User: The target is a metal ABC transporter ATPase from Caballeronia: MGVGMQIACVGFAGSTALEGEAGVELVRLERFAKRIAGCHLAIEALHDHGGRALYDARLDLITRDYELIPVEHCTDADPNAAVHRAFDSAIRLLERESAASR
The starting design is a 77-residue minibinder: SIKEFREETIAEFIRRYDEIEAIASEVERERAMQQLARDIAAAPKEPWGEGDEVYEESLERYSPAAAAEFRRERAQQ

The two are predicted to dock like this:
Amino acid sequence: MGVGMQIACVGFAGSTALEGEAGVELVRLERFAKRIAGCHLAIEALHDHGGRALYDARLDLITRDYELIPVEHCTDADPNAAVHRAFDSAIRLLERESAASR
Amino acid sequence: SIKEFREETIAEFIRRYDEIEAIASEVERERAMQQLARDIAAAPKEPWGEGDEVYEESLERYSPAAAAEFRRERAQQ
Repeated sequence: MGVGMQIACVGFAGSTALEGEAGVELVRLERFAKRIAGCHLAIEALHDHGGRALYDARLDLITRDYELIPVEHCTDADPNAAVHRAFDSAIRLLERESAASR
Repeated sequence: SIKEFREETIAEFIRRYDEIEAIASEVERERAMQQLARDIAAAPKEPWGEGDEVYEESLERYSPAAAAEFRRERAQQ
């Protein structure tokens, strides 16, 4: 039983490289598969003044009960860094809940 | 863009991730992680059977405005 993931790229075309990096992050969630059915990763290109794109990564976790747990979204000039930090936040949240359940 | 890994593939990727994390050299660790990402991108995947419907339903309960935006983005595909 695995964790599902949807990726939505808004304002730019995604790439297989970005999907692969997101897939590495998804592997980090697999240990929570008993609680988490999946996640939705939205990456949005933001308009900027200097012609440099910023990317906002929003990650929503979906429980096995189909409840949504939003994670704080992260912004970075490098979309991979934004995604990595969003997953870091999700992992920290899930680890805190595991500790509290003890 | 709905993706689940096959079960046997998940176990292999988890094992590789853990091995890569144990590499002491930062340069070697980064290189190995980049290769894992490429292999993940190329790996066979199955549709997440609960996909868009489950997410949309969960999102609607959380924020109807966000759910409306999600529906609009799907309609543009």
How does it sit on the target?

Expert: All structures and outcomes here are computed rather than measured, so real binding may differ. The binder's S1 and K3 pair backbone to backbone with the target strand at I7 and M5. Its first two helices cover a target helix from G20 to E30. Binder W48 and the third helix lie across the target's sheet, around Q6, H40, D60 and L68. This design is our first reference, the running best against which candidates are compared.

User: Is binding enhanced by I2->H + A37->N?

Expert: No, predicted binding is essentially unaltered. On the binder's strand, H2 still touches target Q6 and adds a hydrogen bond to it. In the second helix, N37 trades target G20 and E21 for V24. Neither change is kept.

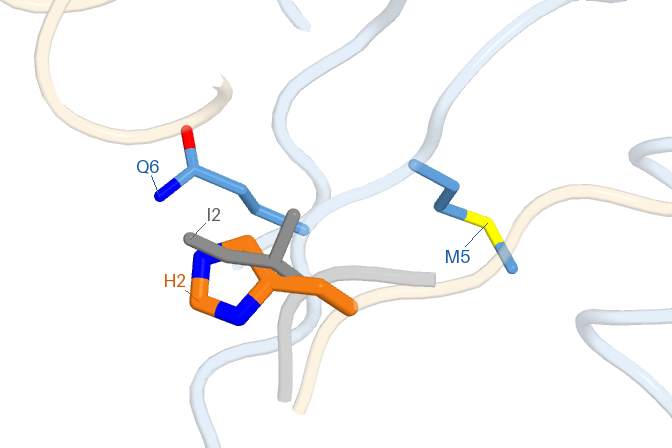
I2->H near target M5 and Q6, with the old side chain gray, the new one orange and target residues blue. The close-ups each come from a single predicted structure, whose polar contacts are dashed; a bond that most other predictions lack is treated as absent in the text.

User: Any binding penalty from D52->E + S58->Y?

Expert: Yes, a predicted penalty. These third-helix positions lose their hydrogen bonds to target Q6 and the Y66 backbone, respectively. Y58 now rests against target D60, while binder Y55 loses its hold on that residue. Either change could be responsible.

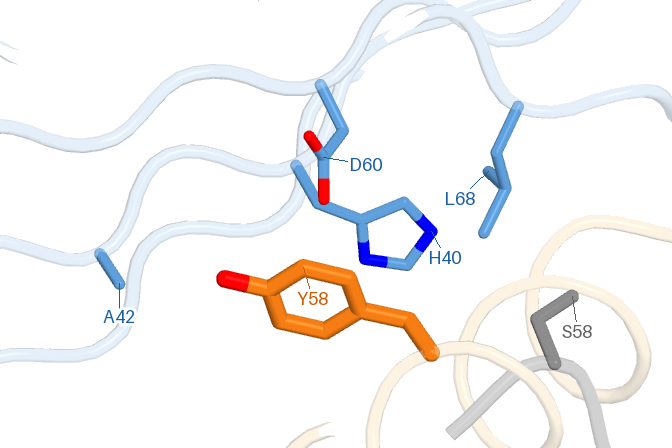
S58->Y near target H40, D60 and L68, with the old binder laid onto the new pose.

User: Does I2->N lose or gain affinity relative to the reference?

Expert: Neither gain nor loss is predicted. Asparagine lies against target Q6 as isoleucine does, suggesting that this contact needs no hydrophobic side chain.

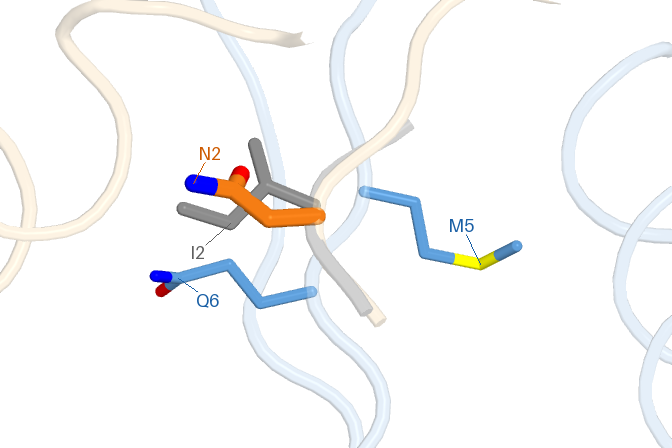
I2->N beside target M5 and Q6.

User: Weaker or stronger: the binder with G51->P?

Expert: Stronger, as modelled, and this candidate becomes the reference. The loop glycine only grazes target Q6, whereas proline sits against Y66. The pose shifts: binder W48 reaches target A37 and H40, E50 replaces D52 in bonding to target Q6, and Y55 leaves target D60. Proline may help both by meeting an aromatic ring and by stiffening the loop.

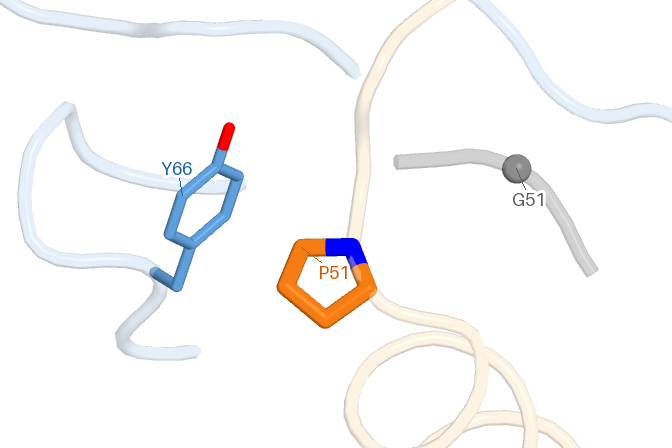
G51->P beside target Y66, with the old binder laid onto the new pose.

User: How would you characterise the impact of S58->E on the bound state?

Expert: It is predicted to be destabilised. In the shifted pose, binder S58 hydrogen-bonds to target H40 and D60. Glutamate forfeits those bonds and, despite a salt bridge to target R58, puts negative charge beside D60. Binder R61 also loses its salt bridge to D60. A small, neutral side chain seems to fit better.

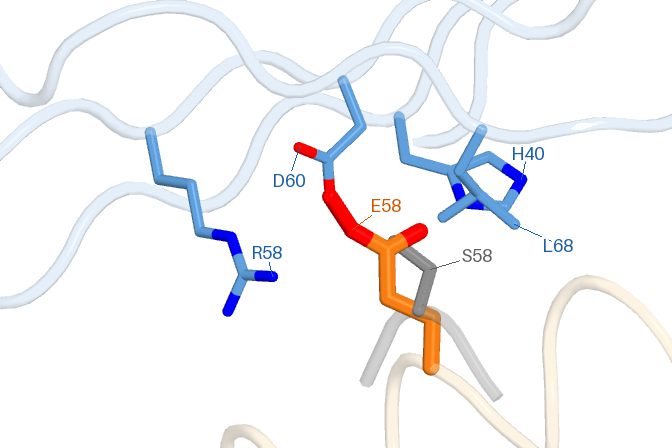
S58->E among target H40, R58, D60 and L68.

User: Does Y62->F enhance binding?

Expert: No, computed binding is about the same. In the third helix, Y62 hydrogen-bonds to target D60 and touches A42 and R58. Phenylalanine loses the bonds but keeps the packing and extends it to target V10 and E44, which may compensate.

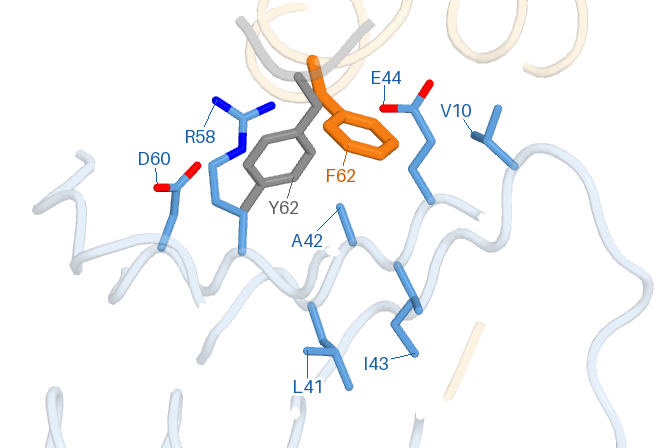
Y62->F among target V10, A42, E44, R58 and D60.

User: Is there a binding penalty from Y55->Q?

Expert: Yes, a large one is predicted. Binder Y55, in the third helix, lies against target Q6 and H40; glutamine keeps only H40. Binder W48 and E50 also lose contacts with Q6, so the aromatic ring probably supports this whole patch.

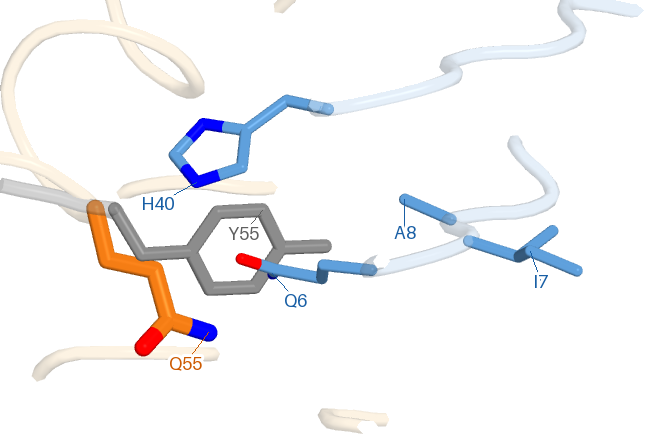
Y55->Q near target Q6, I7, A8 and H40.

User: On the current reference, does I2->N lose or gain affinity?

Expert: Neither, by prediction. Here isoleucine only brushes target M5 and Q6. Asparagine makes fuller contact with Q6, to no evident benefit.

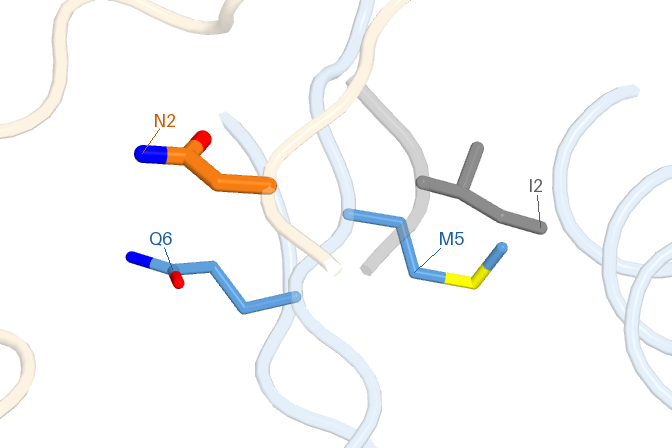
I2->N near target M5 and Q6, with the old binder superimposed on the new pose.

User: Weaker or stronger with Y55->T + R61->M?

Expert: Far weaker in the prediction, and the pose shifts. T55 gives up target Q6 and H40 and scarcely reaches Y66, while M61, in the same helix, loses the salt bridge to target D60. Removing the ring at 55 is costly even alone, but the share of each change is unknown.

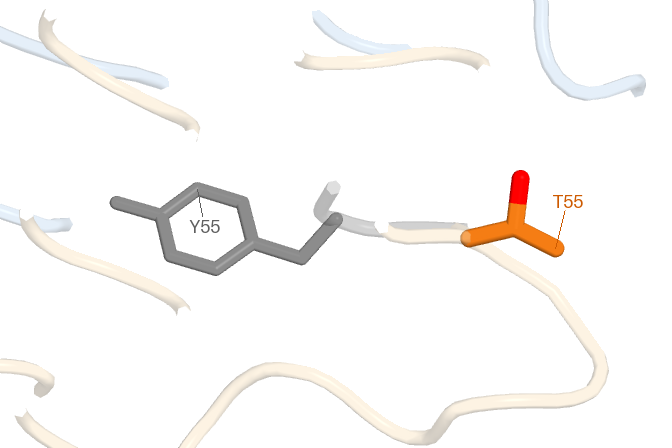
Y55->T, with the old binder laid onto the new pose and no target residue close enough to draw.

User: What does K3->E do to the bound state?

Expert: Its modelled stability is unaltered. In this reference, the strand's lysine hardly touches target M5, and glutamate finds no lasting partner, so reversing the charge apparently has little to disrupt.

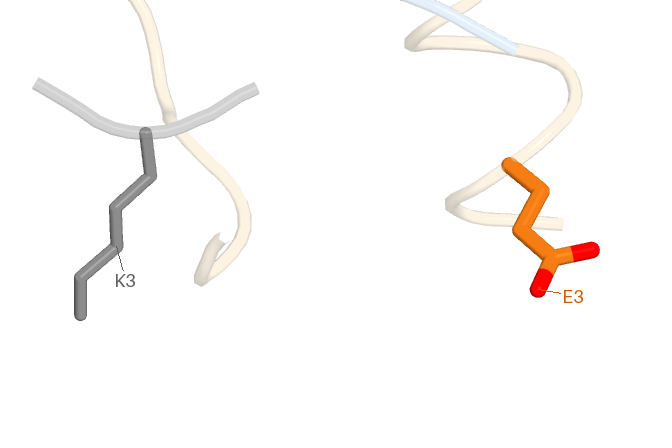
K3->E, with the old binder overlaid on the new pose and no target residue near enough to show.

User: Is binding enhanced by F5->W?

Expert: No, it is expected to stay about level. The loop phenylalanine only skims target L26, and tryptophan, despite its size, makes no steady contact.

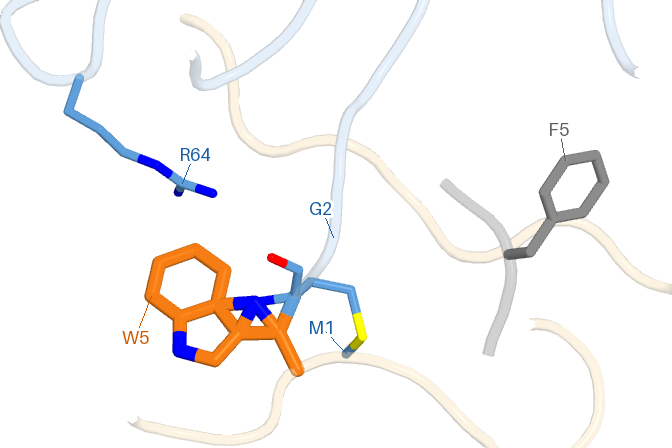
F5->W with target M1, G2 and R64, the old binder laid onto the new pose.

User: Any binding penalty from I2->N + K3->F?

Expert: None; it is a predicted bonus, and both changes enter the reference. N2 rests on target Q6. Where lysine is barely engaged, F3 nestles against target M5, I7 and L26, and the backbone bonds from binder positions 1 and 3 return. Since I2->N alone is neutral, phenylalanine probably drives the gain by anchoring the strand in a hydrophobic patch.

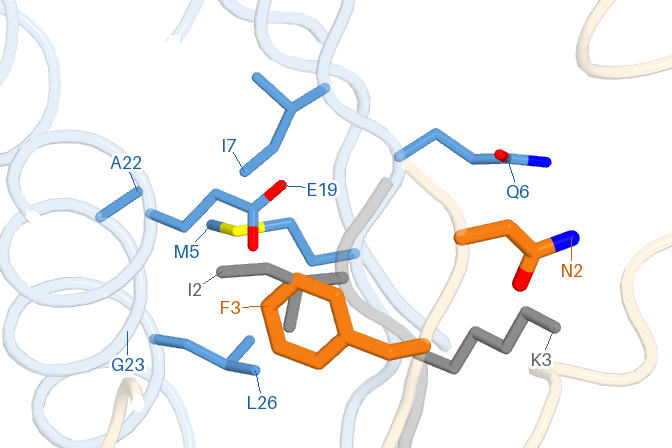
I2->N + K3->F among target M5, Q6, I7 and L26.

User: Does the I14->Q candidate lose or gain affinity?

Expert: Neither, as computed. In the first helix, glutamine keeps isoleucine's contact with target E30 and adds V27, without a clear advantage. I14 stays.

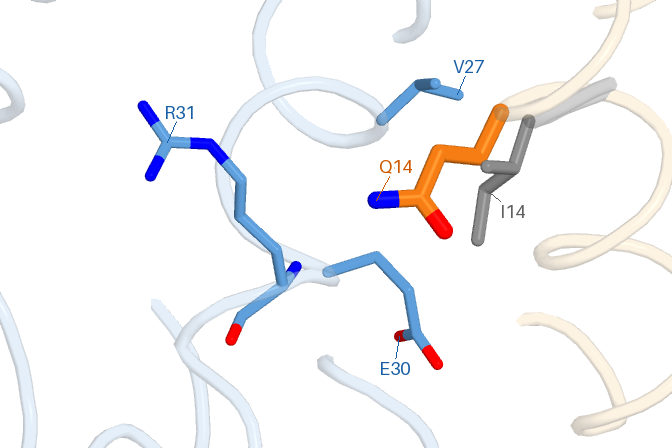
I14->Q near target V27, E30 and R31.

User: Weaker or stronger: the binder with I14->N + I40->W?

Expert: Much weaker, the prediction says. N14 leaves target E30 for V27. In the second helix, W40 keeps target G23 but exchanges V24 for G20 and V27. Further off, binder F3 loses target L26, and Y62 its bonds to target D60. Tryptophan may be too bulky where the helices meet, though neither change is isolated.

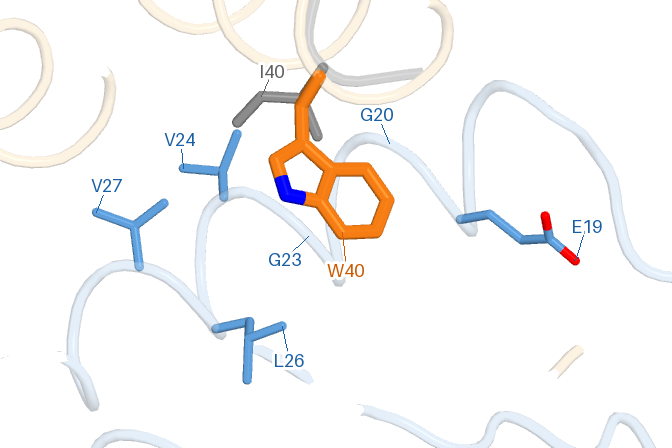
I40->W against target G20, G23, V24 and V27.

User: How does N2->S + E50->Y affect the bound state?

Expert: It is destabilised in the model. S2 keeps the contact with target Q6. In the loop, Y50 hydrogen-bonds to target Q6 and H40 as glutamate does, and adds I62. However, binder W48 loses target Q6 and A37, and F3 loses target L26. Those indirect losses may matter, since the changed residues' own contacts don't explain the decline.

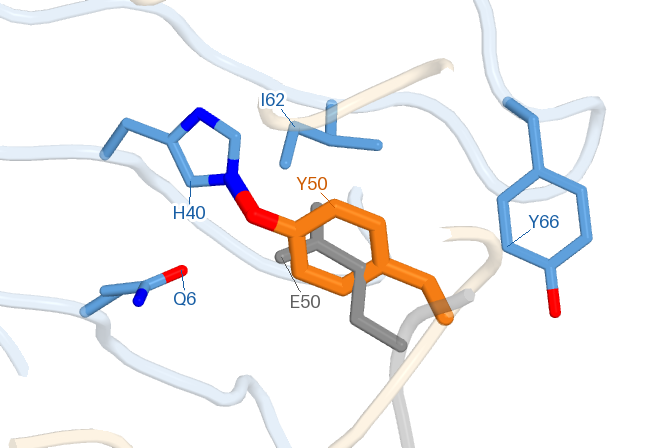
E50->Y among target Q6, H40, I62 and Y66.

User: Is binding enhanced by Y55->W?

Expert: Yes, predicted binding is enhanced, and this becomes the reference. Tryptophan retains tyrosine's contacts with target Q6 and H40 and spreads onto I7 and A8. Binder R61 and Y62 also gain hydrogen bonds. The broader ring seems to cover the sheet more fully, consistent with the losses seen for glutamine and threonine.

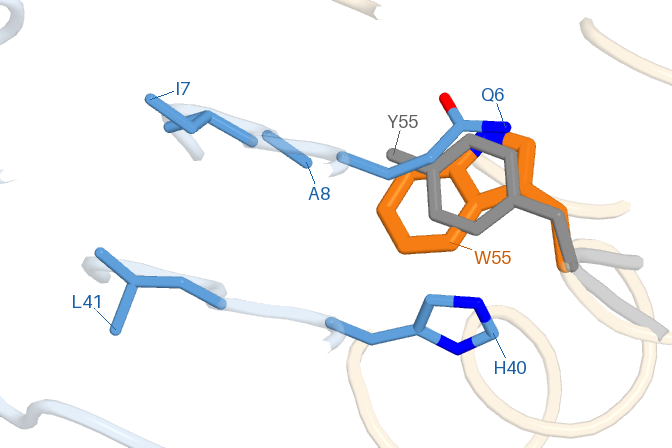
Y55->W over target Q6, I7, A8 and H40.

User: Does P51->G carry a binding penalty?

Expert: Yes, a large computed penalty. Glycine makes a backbone hydrogen bond to target H40 but loses proline's contact with Y66, and neighbouring binder E50 lets go of target Q6 and H40. This reversal supports the idea that proline holds the loop in a useful shape.

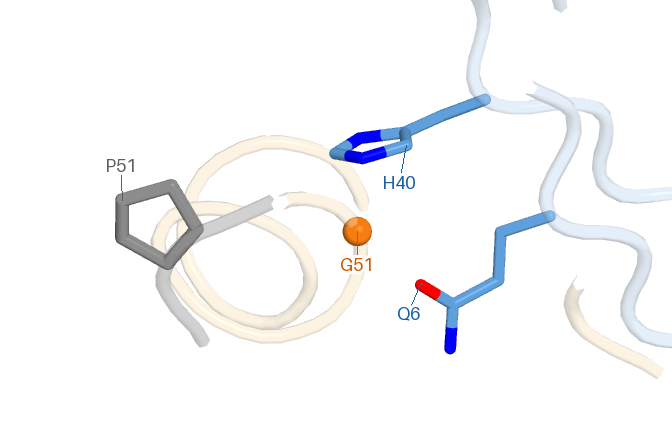
P51->G near target Q6 and H40, with the old binder laid onto the new pose.

User: Is affinity lost or gained with Y62->T?

Expert: Lost, according to the prediction. Threonine still touches target A42 and R58, but drops tyrosine's packing and hydrogen bonds at H40 and D60. Because phenylalanine is tolerated here, the ring probably matters more than the hydroxyl.

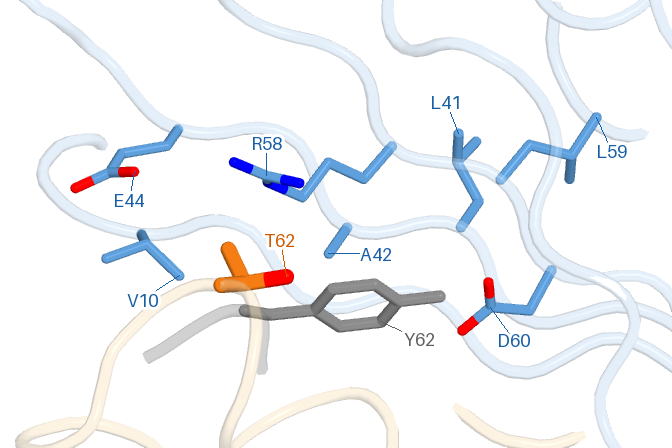
Y62->T near target A42, R58 and D60.

User: Weaker or stronger with E50->P?

Expert: Far weaker, as modelled. Proline touches target Y66 but cannot supply glutamate's hydrogen bonds to Q6 and H40. Binder W48 also loses target H40 and I62. Both the missing polar group and the constrained backbone may contribute.

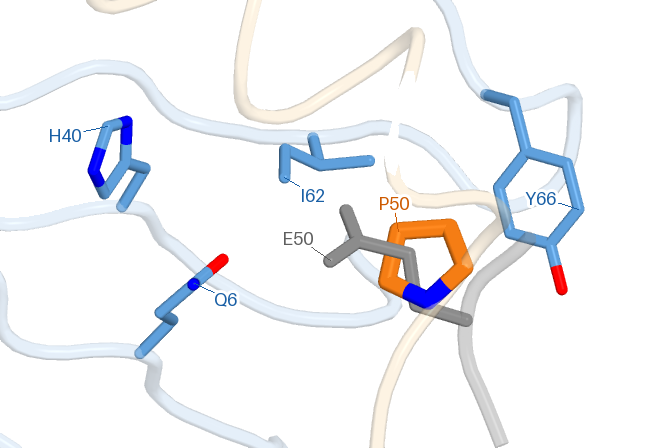
E50->P among target Q6, H40, I62 and Y66.

User: Which candidate is best overall?

Expert: The one carrying I2->N + K3->F + G51->P + Y55->W, which is predicted to bind far better than the start, with a confidently modelled interface.
Its sequence is: SNFEFREETIAEFIRRYDEIEAIASEVERERAMQQLARDIAAAPKEPWGEPDEVWEESLERYSPAAAAEFRRERAQQ

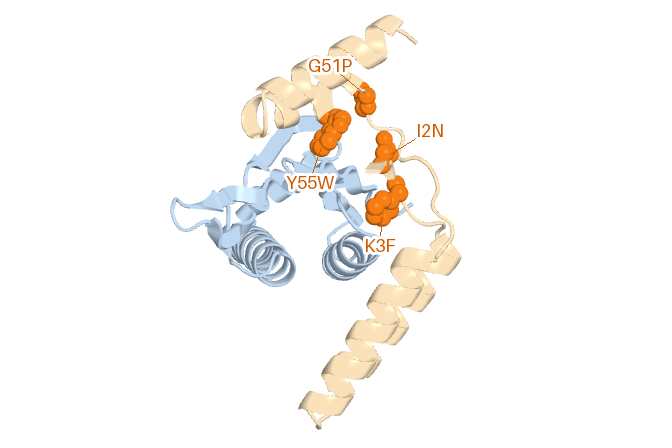
The final complex, with the target pale blue, the binder pale orange and side chains that differ from the start as orange spheres.

User: What does this target want from a binder?

Expert: The predictions favor aromatic cover of the target's sheet: binder W48, a broad ring at 55 over target Q6 to A8 and H40, and tyrosine or phenylalanine at 62. In the binder's loop, they favor E50 bonding to target Q6 and H40, followed by P51 against target Y66. Near target D60, small polar S58 and positive R61 appear well suited.

On the binder's strand, phenylalanine at 3 is favored against target M5 and L26, while positions 2 and 5 tolerate the changes tried. Binder I10, I14, Y17, M33, A37 and I40 cover the target helix, though most of these, like W48, are not tested individually.

The predictions argue against small or polar replacements for the rings at 55 and 62, negative charge at 58, proline at 50 and glycine at 51. Bulky aromatics at binder 40, 50 and 58 are also suspect, although that evidence comes only from paired changes.